The binder covered a largely helical surface of an Acinetobacter HxlR-type helix-turn-helix protein, where a segment near the N-terminus and a helix near the C-terminus present hydrophobic side chains bordered by polar and charged ones. All structures and outcomes here were computed rather than measured, with each effect resting on how favorable a predicted interface appeared.

Target sequence: MSKNYQKLEDVIGCKWSVSVLLAVATGINRPGMLEKHIDGISTKVLSERLRKLTVYGLLDKHSFAEIPPRTEYTLTLLGKKLISIIQQIHELDANSTDIH

Starting binder, an 89-residue minibinder: MSIAEKYVDIFRKLFEVFFEDASEEEKKEAKKLLKELKKAGKESEEALMEFLRKMEKKYGRGSELGNVAFVVLKLMERRRRREERRRSQ

Structure prediction before any mutation:
């Protein structure tokens, strides 16, 4: 019984999961900034994606005790490997231009 | 590398990243299938997609091999639809 194929589809097949991972990869690591950066994402969807990607081991959640409390997300090693694959996929999708 | 060959590389990377806990037998089977995927990818995108459909049918969505085949097939189909939209603009 493989526990990982649900994760694969929920990440690679979900535009919001991909958008969140790519934004974090560029250094945008706070939920409020991610919400502003990712056009059209709702607060509810973003919160759900951040939670799932953390559970999947693709993100690390960092909580800081300040006023107001601050939360930041960074890529894990597995998350960094996945970003490389996502970038390769995006390069293939971008072959619609005369860049060759 | 051709577009099809790049998708074979994506298949390999996704399997390695997401199915690290696969049995030694599944890993051995994946290596044999990867050789066949490489041959299909060198032939054409269409040959690769046909092979991926056969893999999905044979192994099913409940298996690691079938699920990676499904995801890669969907990525290839998405790219083709995106290309069709570009040509229509």
């Amino acid at each position: 019984m493989s526990k990982n194929y649900q994760k694969l589809e929920d990440v690679i097949g979900c535009k919001w999961s991909v958008s969140v991972l790519l934004a974090v990869a560029t250094g945008i690591n706070r939920p409020g900034m991610l919400e502003k950066h990712i056009d059209g994402i709702s607060t509810k969807v973003l919160s759900e994606r951040l939670r799932k990607l953390t559970v999947y081991g693709l993100l690390d959640k960092h909580s800081f005790a300040e006023i107001p409390p601050r939360t930041e997300y960074t890529l894990t090693l597995l998350g960094k490997k996945l970003i490389s694959i996502i970038q390769q996929i995006h390069e293939l999708d971008a072959n619609s231009t005369d860049i060759h | 590398m051709s577009i099809a060959e790049k998708y074979v590389d994506i298949f390999r990377k996704l399997f390695e990243v997401f199915f690290e806990d696969a049995s030694e037998e599944e890993k051995k089977e994946a290596k044999k299938l990867l050789k066949e995927l490489k041959k299909a990818g060198k032939e054409s995108e269409e040959a690769l997609m046909e092979f991926l459909r056969k893999m999905e049918k044979k192994y099913g969505r409940g298996s690691e091999l079938g699920n990676v085949a499904f995801v890669v097939l969907k990525l290839m189909e998405r790219r083709r639809r995106r290309e069709e939209r570009r040509r229509s603009q």

The binder used its first and fourth helices. Helix 1 lay along the target's Ile85, Gln88 and Leu92 and reached across to Leu8. Helix 4 ran from the target's Tyr5, past Ile12 and Ile89, to Asp93 and Ser96.

## Candidate 1: L14M+R86A

Binder Leu14, in helix 1, rested against the target's Ile12 and Ile85, while Arg86, late in helix 4, hydrogen-bonded to target Ser96. Predicted affinity was lower than for the starting design. Met14 kept both partners, but Ala86 made no lasting contact, and binder Val71 and Leu75 lost touch with Ile12. Either the missing hydrogen bond or looser hydrophobic packing could have been responsible.

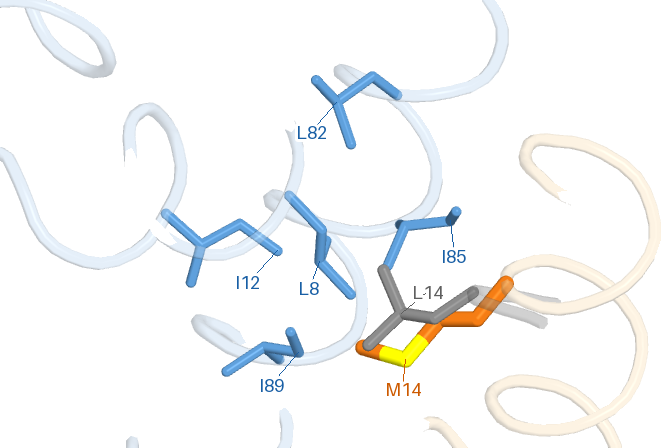
L14M beside target Leu8, Ile12 and Ile85, with the old side chain gray, the new one orange and target residues blue. Each close-up shows one of several predicted models, with close polar atoms joined by dashes; the text goes by what most predictions agree on, which may be fewer bonds.

## Candidate 2: L14A+L75G

Two binder leucines shared the target's Ile12, with Leu14 also touching Ile85 and Leu75, from helix 4, touching Ile89. Computed binding fell sharply. No reliable placement of the binder emerged, so new contacts could not be read. Removing both side chains probably hollowed out the interface, and glycine may also have destabilized the helix.

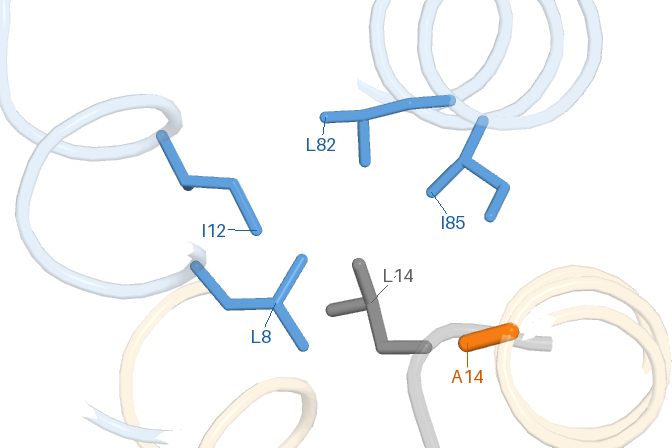
L14A with target Leu8, Ile12 and Ile85.

## Candidate 3: R61K+L75Q

Arg61, in a binder loop, formed a salt bridge with target Glu9, and Leu75 lay on target Ile12 and Ile89. Predicted affinity was essentially unchanged, and the starting design stayed in place. Lys61 gave up the bridge and only grazed target Tyr5. Gln75 still reached both isoleucines, suggesting that its methylene groups could stand in for leucine.

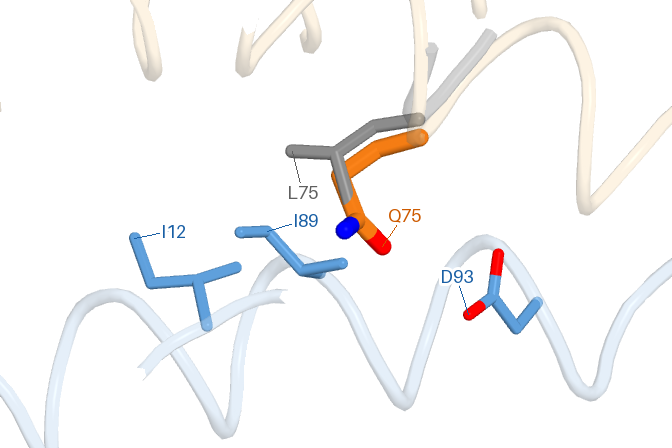
L75Q near target Ile12, Ile89 and Asp93.

## Candidate 4: L14F+R78L

These mutations replaced binder Leu14, on target Ile12 and Ile85, and Arg78, which paired with target Asp93. The result was a much lower predicted affinity. Phe14 added target Leu8 to its contacts, but binder Phe18 lost target Lys7 and Leu82, and Leu78 found no regular partner. The ring may have crowded its neighbor, while the loss of the salt bridge offered a second explanation.

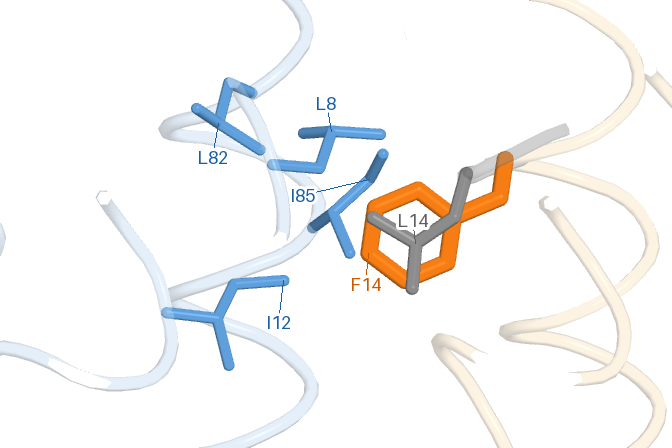
L14F among target Leu8, Ile12, Leu82 and Ile85.

## Candidate 5: G62K+N67E

Gly62, in the binder loop, just brushed target Tyr5. Asn67, in helix 4, leaned on that tyrosine and hydrogen-bonded to its backbone. Computed binding went up, making this the best design so far.

Glu67 touched target Tyr5 and Gln6 and hydrogen-bonded to the backbone of Glu9, although binder Arg61 lost its bridge to that residue. A carboxylate is a good acceptor for exposed backbone NH groups near the start of a helix, which may explain the gain. Lys62 stayed marginal, but the two mutations were not separated.

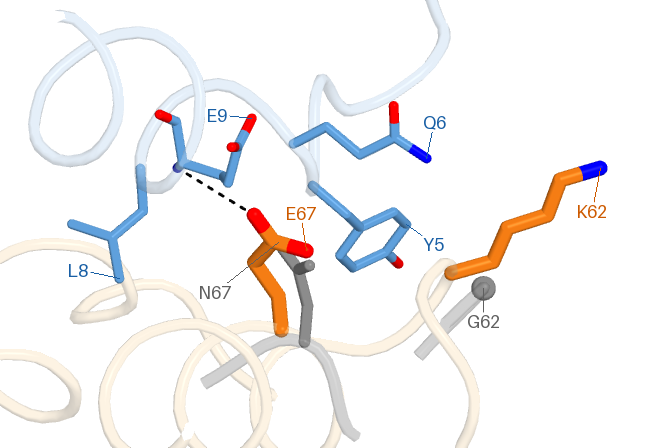
N67E and G62K with target Tyr5, Gln6, Leu8 and Glu9.

## Candidate 6: V17Q+F70Y

On the new background, binder Val17 touched target Lys81, and Phe70 touched target Glu9. Computed binding held level, and the pair was not kept. Both replacements retained their partners. Next to charged side chains, these positions presumably had enough access to water to accommodate a polar group.

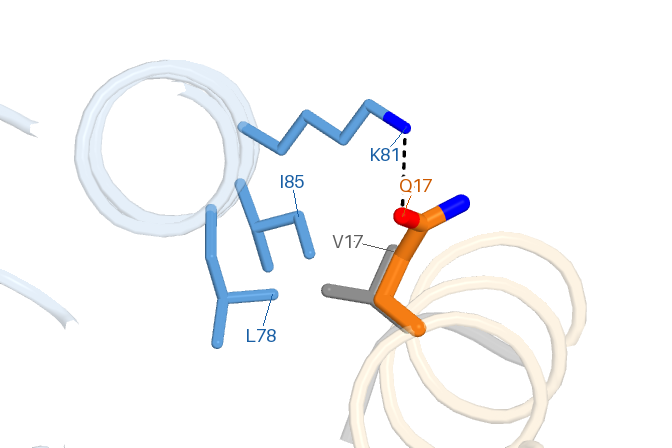
V17Q beside target Leu78, Lys81 and Ile85.

## Candidate 7: E67K+L75A

Binder Glu67 held the backbone of target Glu9 and contacted Tyr5 and Gln6, while Leu75 covered target Ile12 and Ile89. Predicted affinity was far lower than for the best design so far. Lys67 lost the hydrogen bond, as expected of a side chain that cannot accept one, and Ala75 scarcely reached Ile89. Two separate anchors had apparently weakened at once.

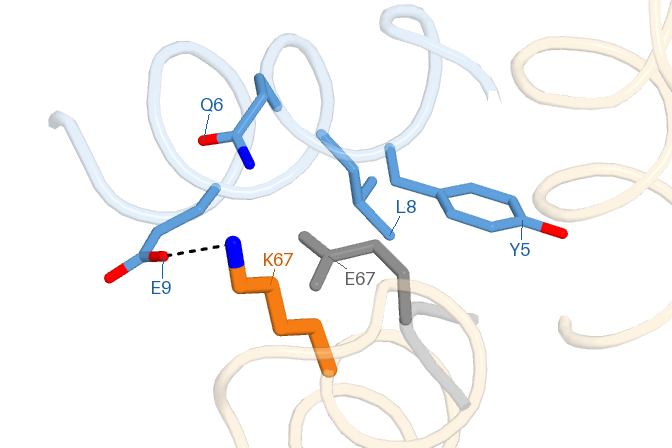
E67K with target Tyr5, Gln6, Leu8 and Glu9.

## Candidate 8: F18Y+E83G

The ring of binder Phe18 sat among target Lys7, Leu8 and Leu82, and Glu83, late in helix 4, met target Ser96. There was no appreciable change in predicted affinity, so neither mutation went forward. Tyr18 kept Leu8 and picked up Tyr5 in place of the other two, while Gly83 hardly touched Ser96. The glutamate's contact seemed dispensable.

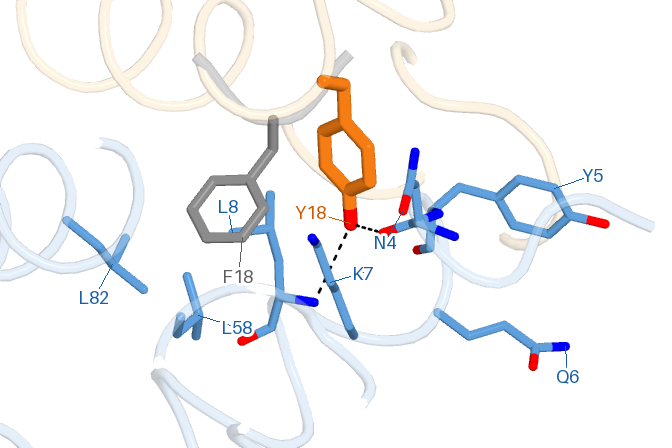
F18Y with target Tyr5, Lys7, Leu8 and Leu82.

## Candidate 9: L14I+E64P

Binder Leu14 now contacted target Leu8, Ile12 and Ile85, and Glu64, at the start of helix 4, lay against target Tyr5. Computed binding stayed about where it was, and the pair was set aside. Ile14 preserved all three contacts, consistent with a site suited to a branched side chain of leucine's size. Pro64 let go of Tyr5 at no evident net cost.

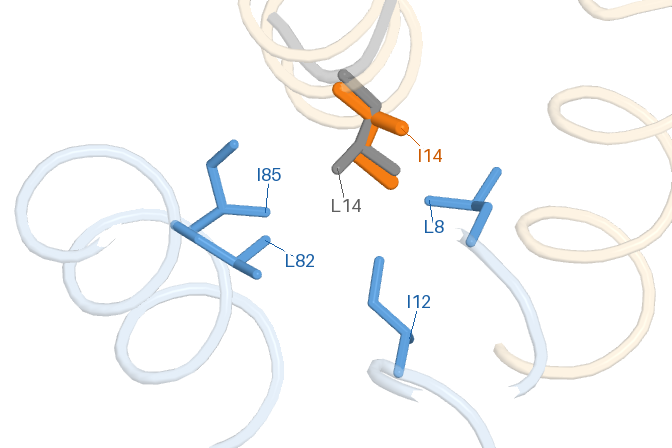
L14I among target Leu8, Ile12 and Ile85.

## Candidate 10: F18Y+D21P

Binder Phe18, against target Lys7, Leu8 and Leu82, was changed along with Asp21, which had no consistent target partner. Predicted affinity was again similar, leaving the best design so far unchanged. Tyr18 retained Lys7 and Leu8, and Pro21 stayed clear of the target. With two different companions, then, the added hydroxyl appeared tolerable.

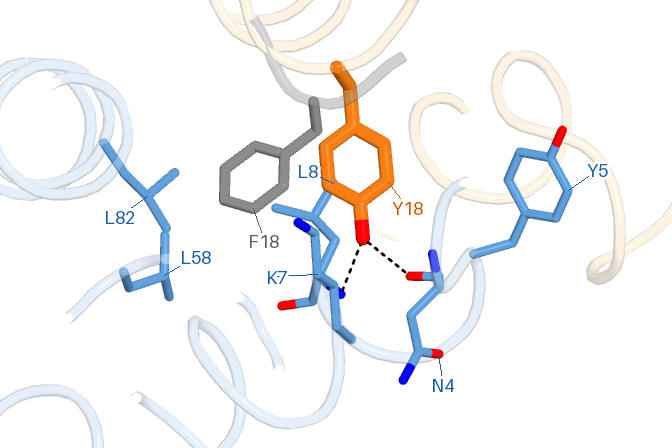
F18Y near target Lys7, Leu8, Leu58 and Leu82.

## Candidate 11: L75Q+R86Y

Binder Leu75 spanned target Ile12 and Ile89, and Arg86 now hydrogen-bonded to the backbone of target Asp93. Computed binding neither rose nor fell appreciably, and the mutations were dropped. Gln75 once more kept both contacts, while Tyr86 made none that persisted. Arg86 thus looked expendable, which cast some suspicion on Met14 in the first candidate, though the background differed.

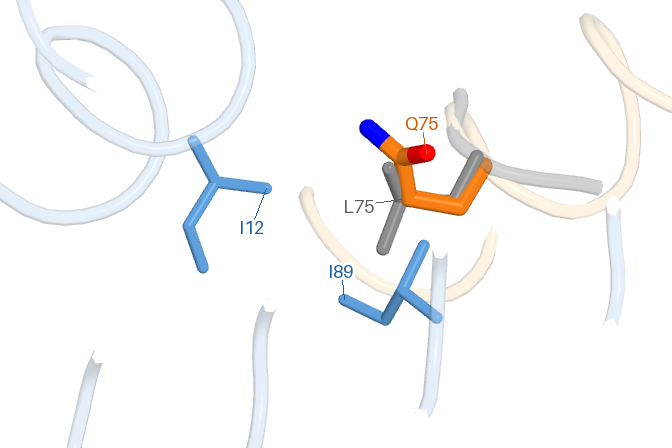
L75Q with target Ile12 and Ile89.

## Candidate 12: E67N+R79Y

This candidate restored asparagine in place of binder Glu67, the partner of the target's Glu9 backbone. It also replaced Arg79, which hydrogen-bonded to the backbone of target Leu92, Asn95 and Ser96. Computed binding went down. Asn67 touched only Tyr5 and Tyr79 only Leu92. The Arg61 salt bridge to Glu9 returned, but apparently could not make up for backbone hydrogen bonds lost at both ends of helix 4.

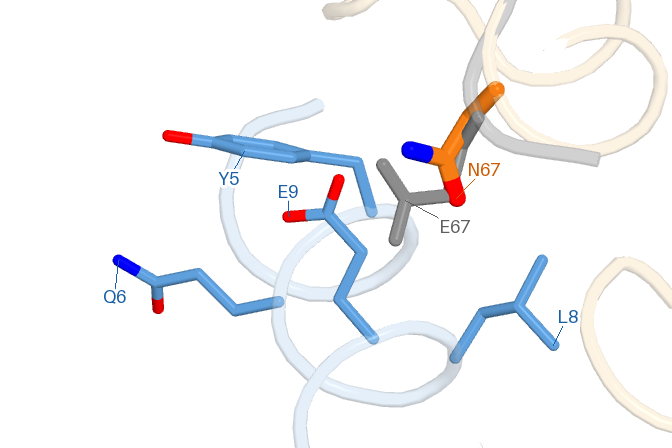
E67N with target Tyr5, Gln6, Leu8 and Glu9.

## Candidate 13: V68T+E83Q

In binder helix 4, Val68 only skimmed target Leu8, and Glu83 rested on target Ser96. Predicted affinity was higher, and this became the best design so far. Thr68 settled against Leu8, while Gln83 made glancing contacts with target Asn95, Ser96 and Asp98. Removing a negative charge near Asp98 might have helped, but glycine had done that without a gain. The closer fit at position 68 was another possibility, and neither was tested alone.

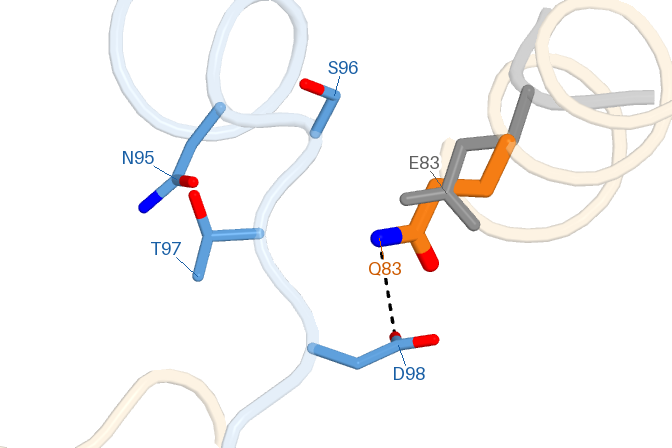
E83Q beside target Asn95, Ser96, Thr97 and Asp98.

## Candidate 14: Y7R+K13L

In helix 1, binder Tyr7 lay on target Leu92, and Lys13 stretched over target Ile85 to hydrogen-bond with Gln88. Computed binding dropped steeply, and the prediction no longer settled on a dependable arrangement. Leucine could not have supplied lysine's hydrogen bond, and arginine would have brought charge beside a hydrophobic contact, but these explanations rested on chemistry alone.

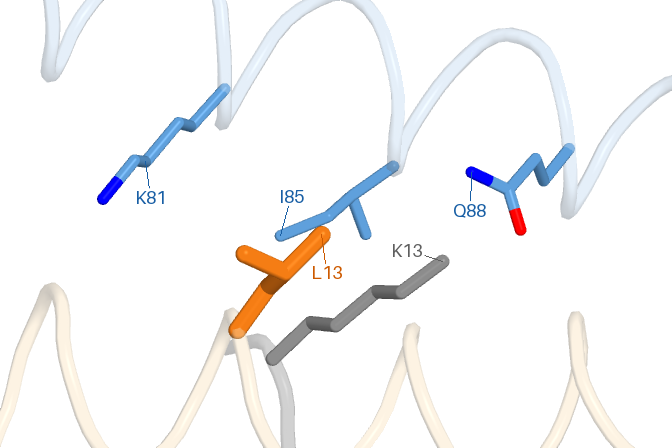
K13L with target Lys81, Ile85 and Gln88.

## Candidate 15: R61L+L75M

Binder Arg61 by now made only faint contact with target Tyr5, Gln6 and Glu9, whereas Leu75 still bridged target Ile12 and Ile89. Predicted affinity came out much lower. Leu61 remained peripheral, Met75 lost Ile12, and binder Arg78 lost its salt bridge to Asp93. Since glutamine had been tolerated at position 75, covering both isoleucines may have mattered more than hydrophobicity itself, although a cost from Leu61 could not be excluded.

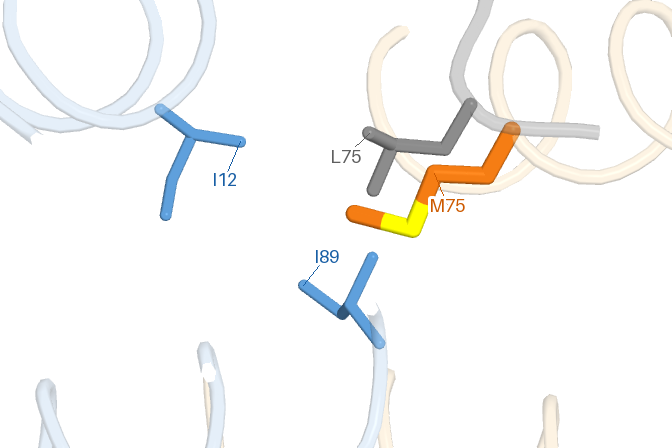
L75M with target Ile12 and Ile89.

## Candidate 16: V17D+R82D

Aspartates replaced binder Val17, next to target Lys81, and Arg82, next to target Asp93. Computed binding went down a long way. The binder shifted on the target, with Asp17 still touching Lys81, Asp82 disengaged, and binder Ile10 off target Ile89. Repulsion between Asp82 and Asp93 was a likely contributor, though aspartate is also a poor helix former at either position.

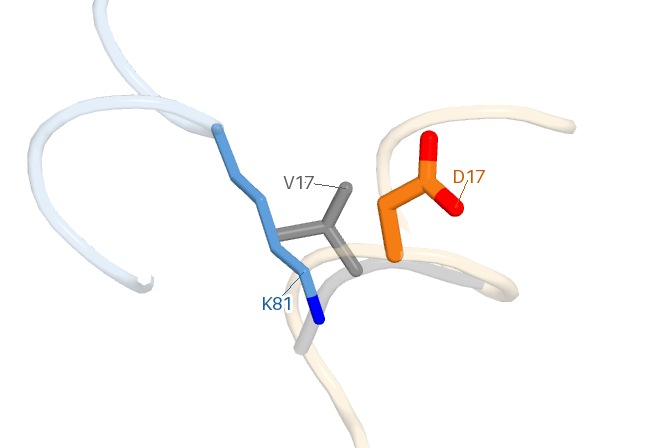
V17D near target Lys81, with the old binder laid onto the new pose.

## Candidate 17: K6N+E64L

Binder Lys6 touched target Leu92, while Glu64 lay on target Tyr5 and formed a salt bridge with Lys3. Predicted affinity rose, giving a new best design so far.

Asn6 kept Leu92 and added a hydrogen bond to target Gln88, which binder Asp9 also engaged. Leu64 gave up the salt bridge but offered Tyr5 a nonpolar surface, and binder Asp21 gained contact with Tyr5 and a salt bridge to target Lys7. Improvements at either end of the interface could have accounted for the result.

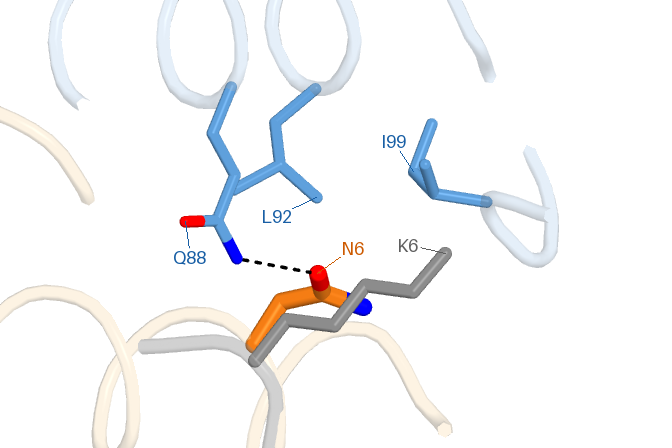
K6N with target Gln88, Leu92 and Ile99.

## Candidate 18: N6L+F18L

Leucines replaced binder Asn6, which engaged target Gln88 and Leu92, and Phe18, now against target Lys7, Leu8 and Leu58. Predicted affinity was markedly lower. Leu6 kept Leu92 but could not hydrogen-bond to Gln88. The smaller Leu18 fell short of Leu58, and binder Thr68 lost target Leu8. Both the missing amide and the missing ring plausibly contributed.

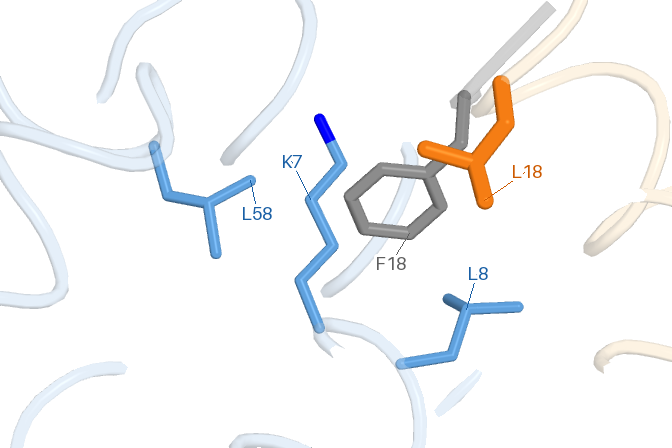
F18L with target Lys7, Leu8 and Leu58.

## Candidate 19: K13H+S63T

Binder Lys13 contacted target Ile85 and Gln88, while Ser63, in the loop, lightly brushed target Tyr5. Computed binding declined severely. His13 stayed on Ile85 but lost the hydrogen bond to Gln88, and Thr63 remained marginal. Histidine's shorter reach seemed the likelier cause, though an effect of threonine on the loop was possible.

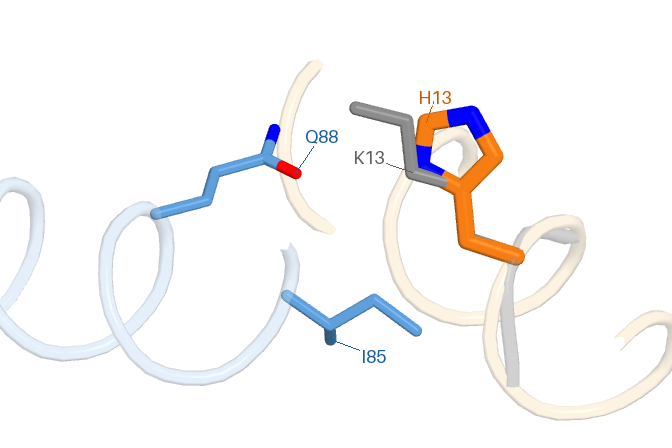
K13H beside target Ile85 and Gln88.

## What the target wanted

The overall best was candidate 17, carrying K6N+G62K+E64L+N67E+V68T+E83Q. Its interface was modelled with confidence, and its predicted affinity was far higher than that of the starting design.

Final binder: MSIAENYVDIFRKLFEVFFEDASEEEKKEAKKLLKELKKAGKESEEALMEFLRKMEKKYGRKSLLGETAFVVLKLMERRRRRQERRRSQ

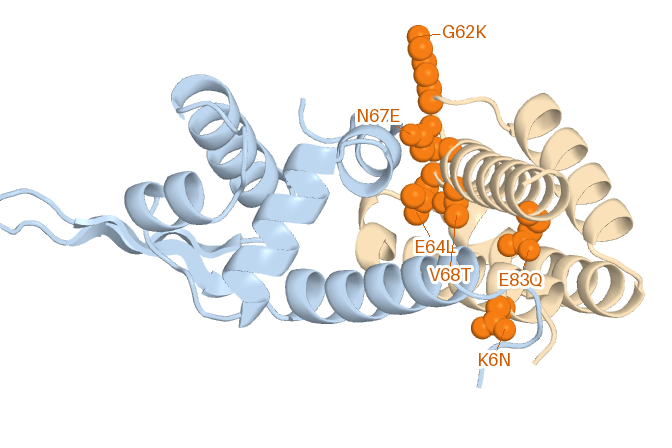
The final complex, with the target pale blue, the binder pale orange and side chains that differ from the start as orange spheres.

Because mutations came in pairs, the preferences at individual positions remained inferences. The predictions favored a closely fitted center, with binder Ile10, Leu14, Val71 and Leu75 covering target Leu8, Ile12, Ile85 and Ile89. Position 14 suited leucine or isoleucine, position 75 leucine or glutamine, and position 18 an aromatic ring. Binder Ile3 and Tyr7 covered target Leu92.

Around that center, the predictions favored polar groups of the right reach: binder Asn6, Asp9 and Lys13 for target Gln88, Glu67 for the backbone of target Glu9, and arginines at 78, 79 and 82 for Asp93 and the nearby backbone. Binder Leu64 on Tyr5 and Thr68 on Leu8 accompanied gains, while positions 17, 70, 83 and 86 tolerated some substitution. The changes to avoid, on this computed evidence, were shrinking or reshaping the central side chains, removing hydrogen bonds to Gln88 or the target backbone, and placing negative charge opposite Asp93.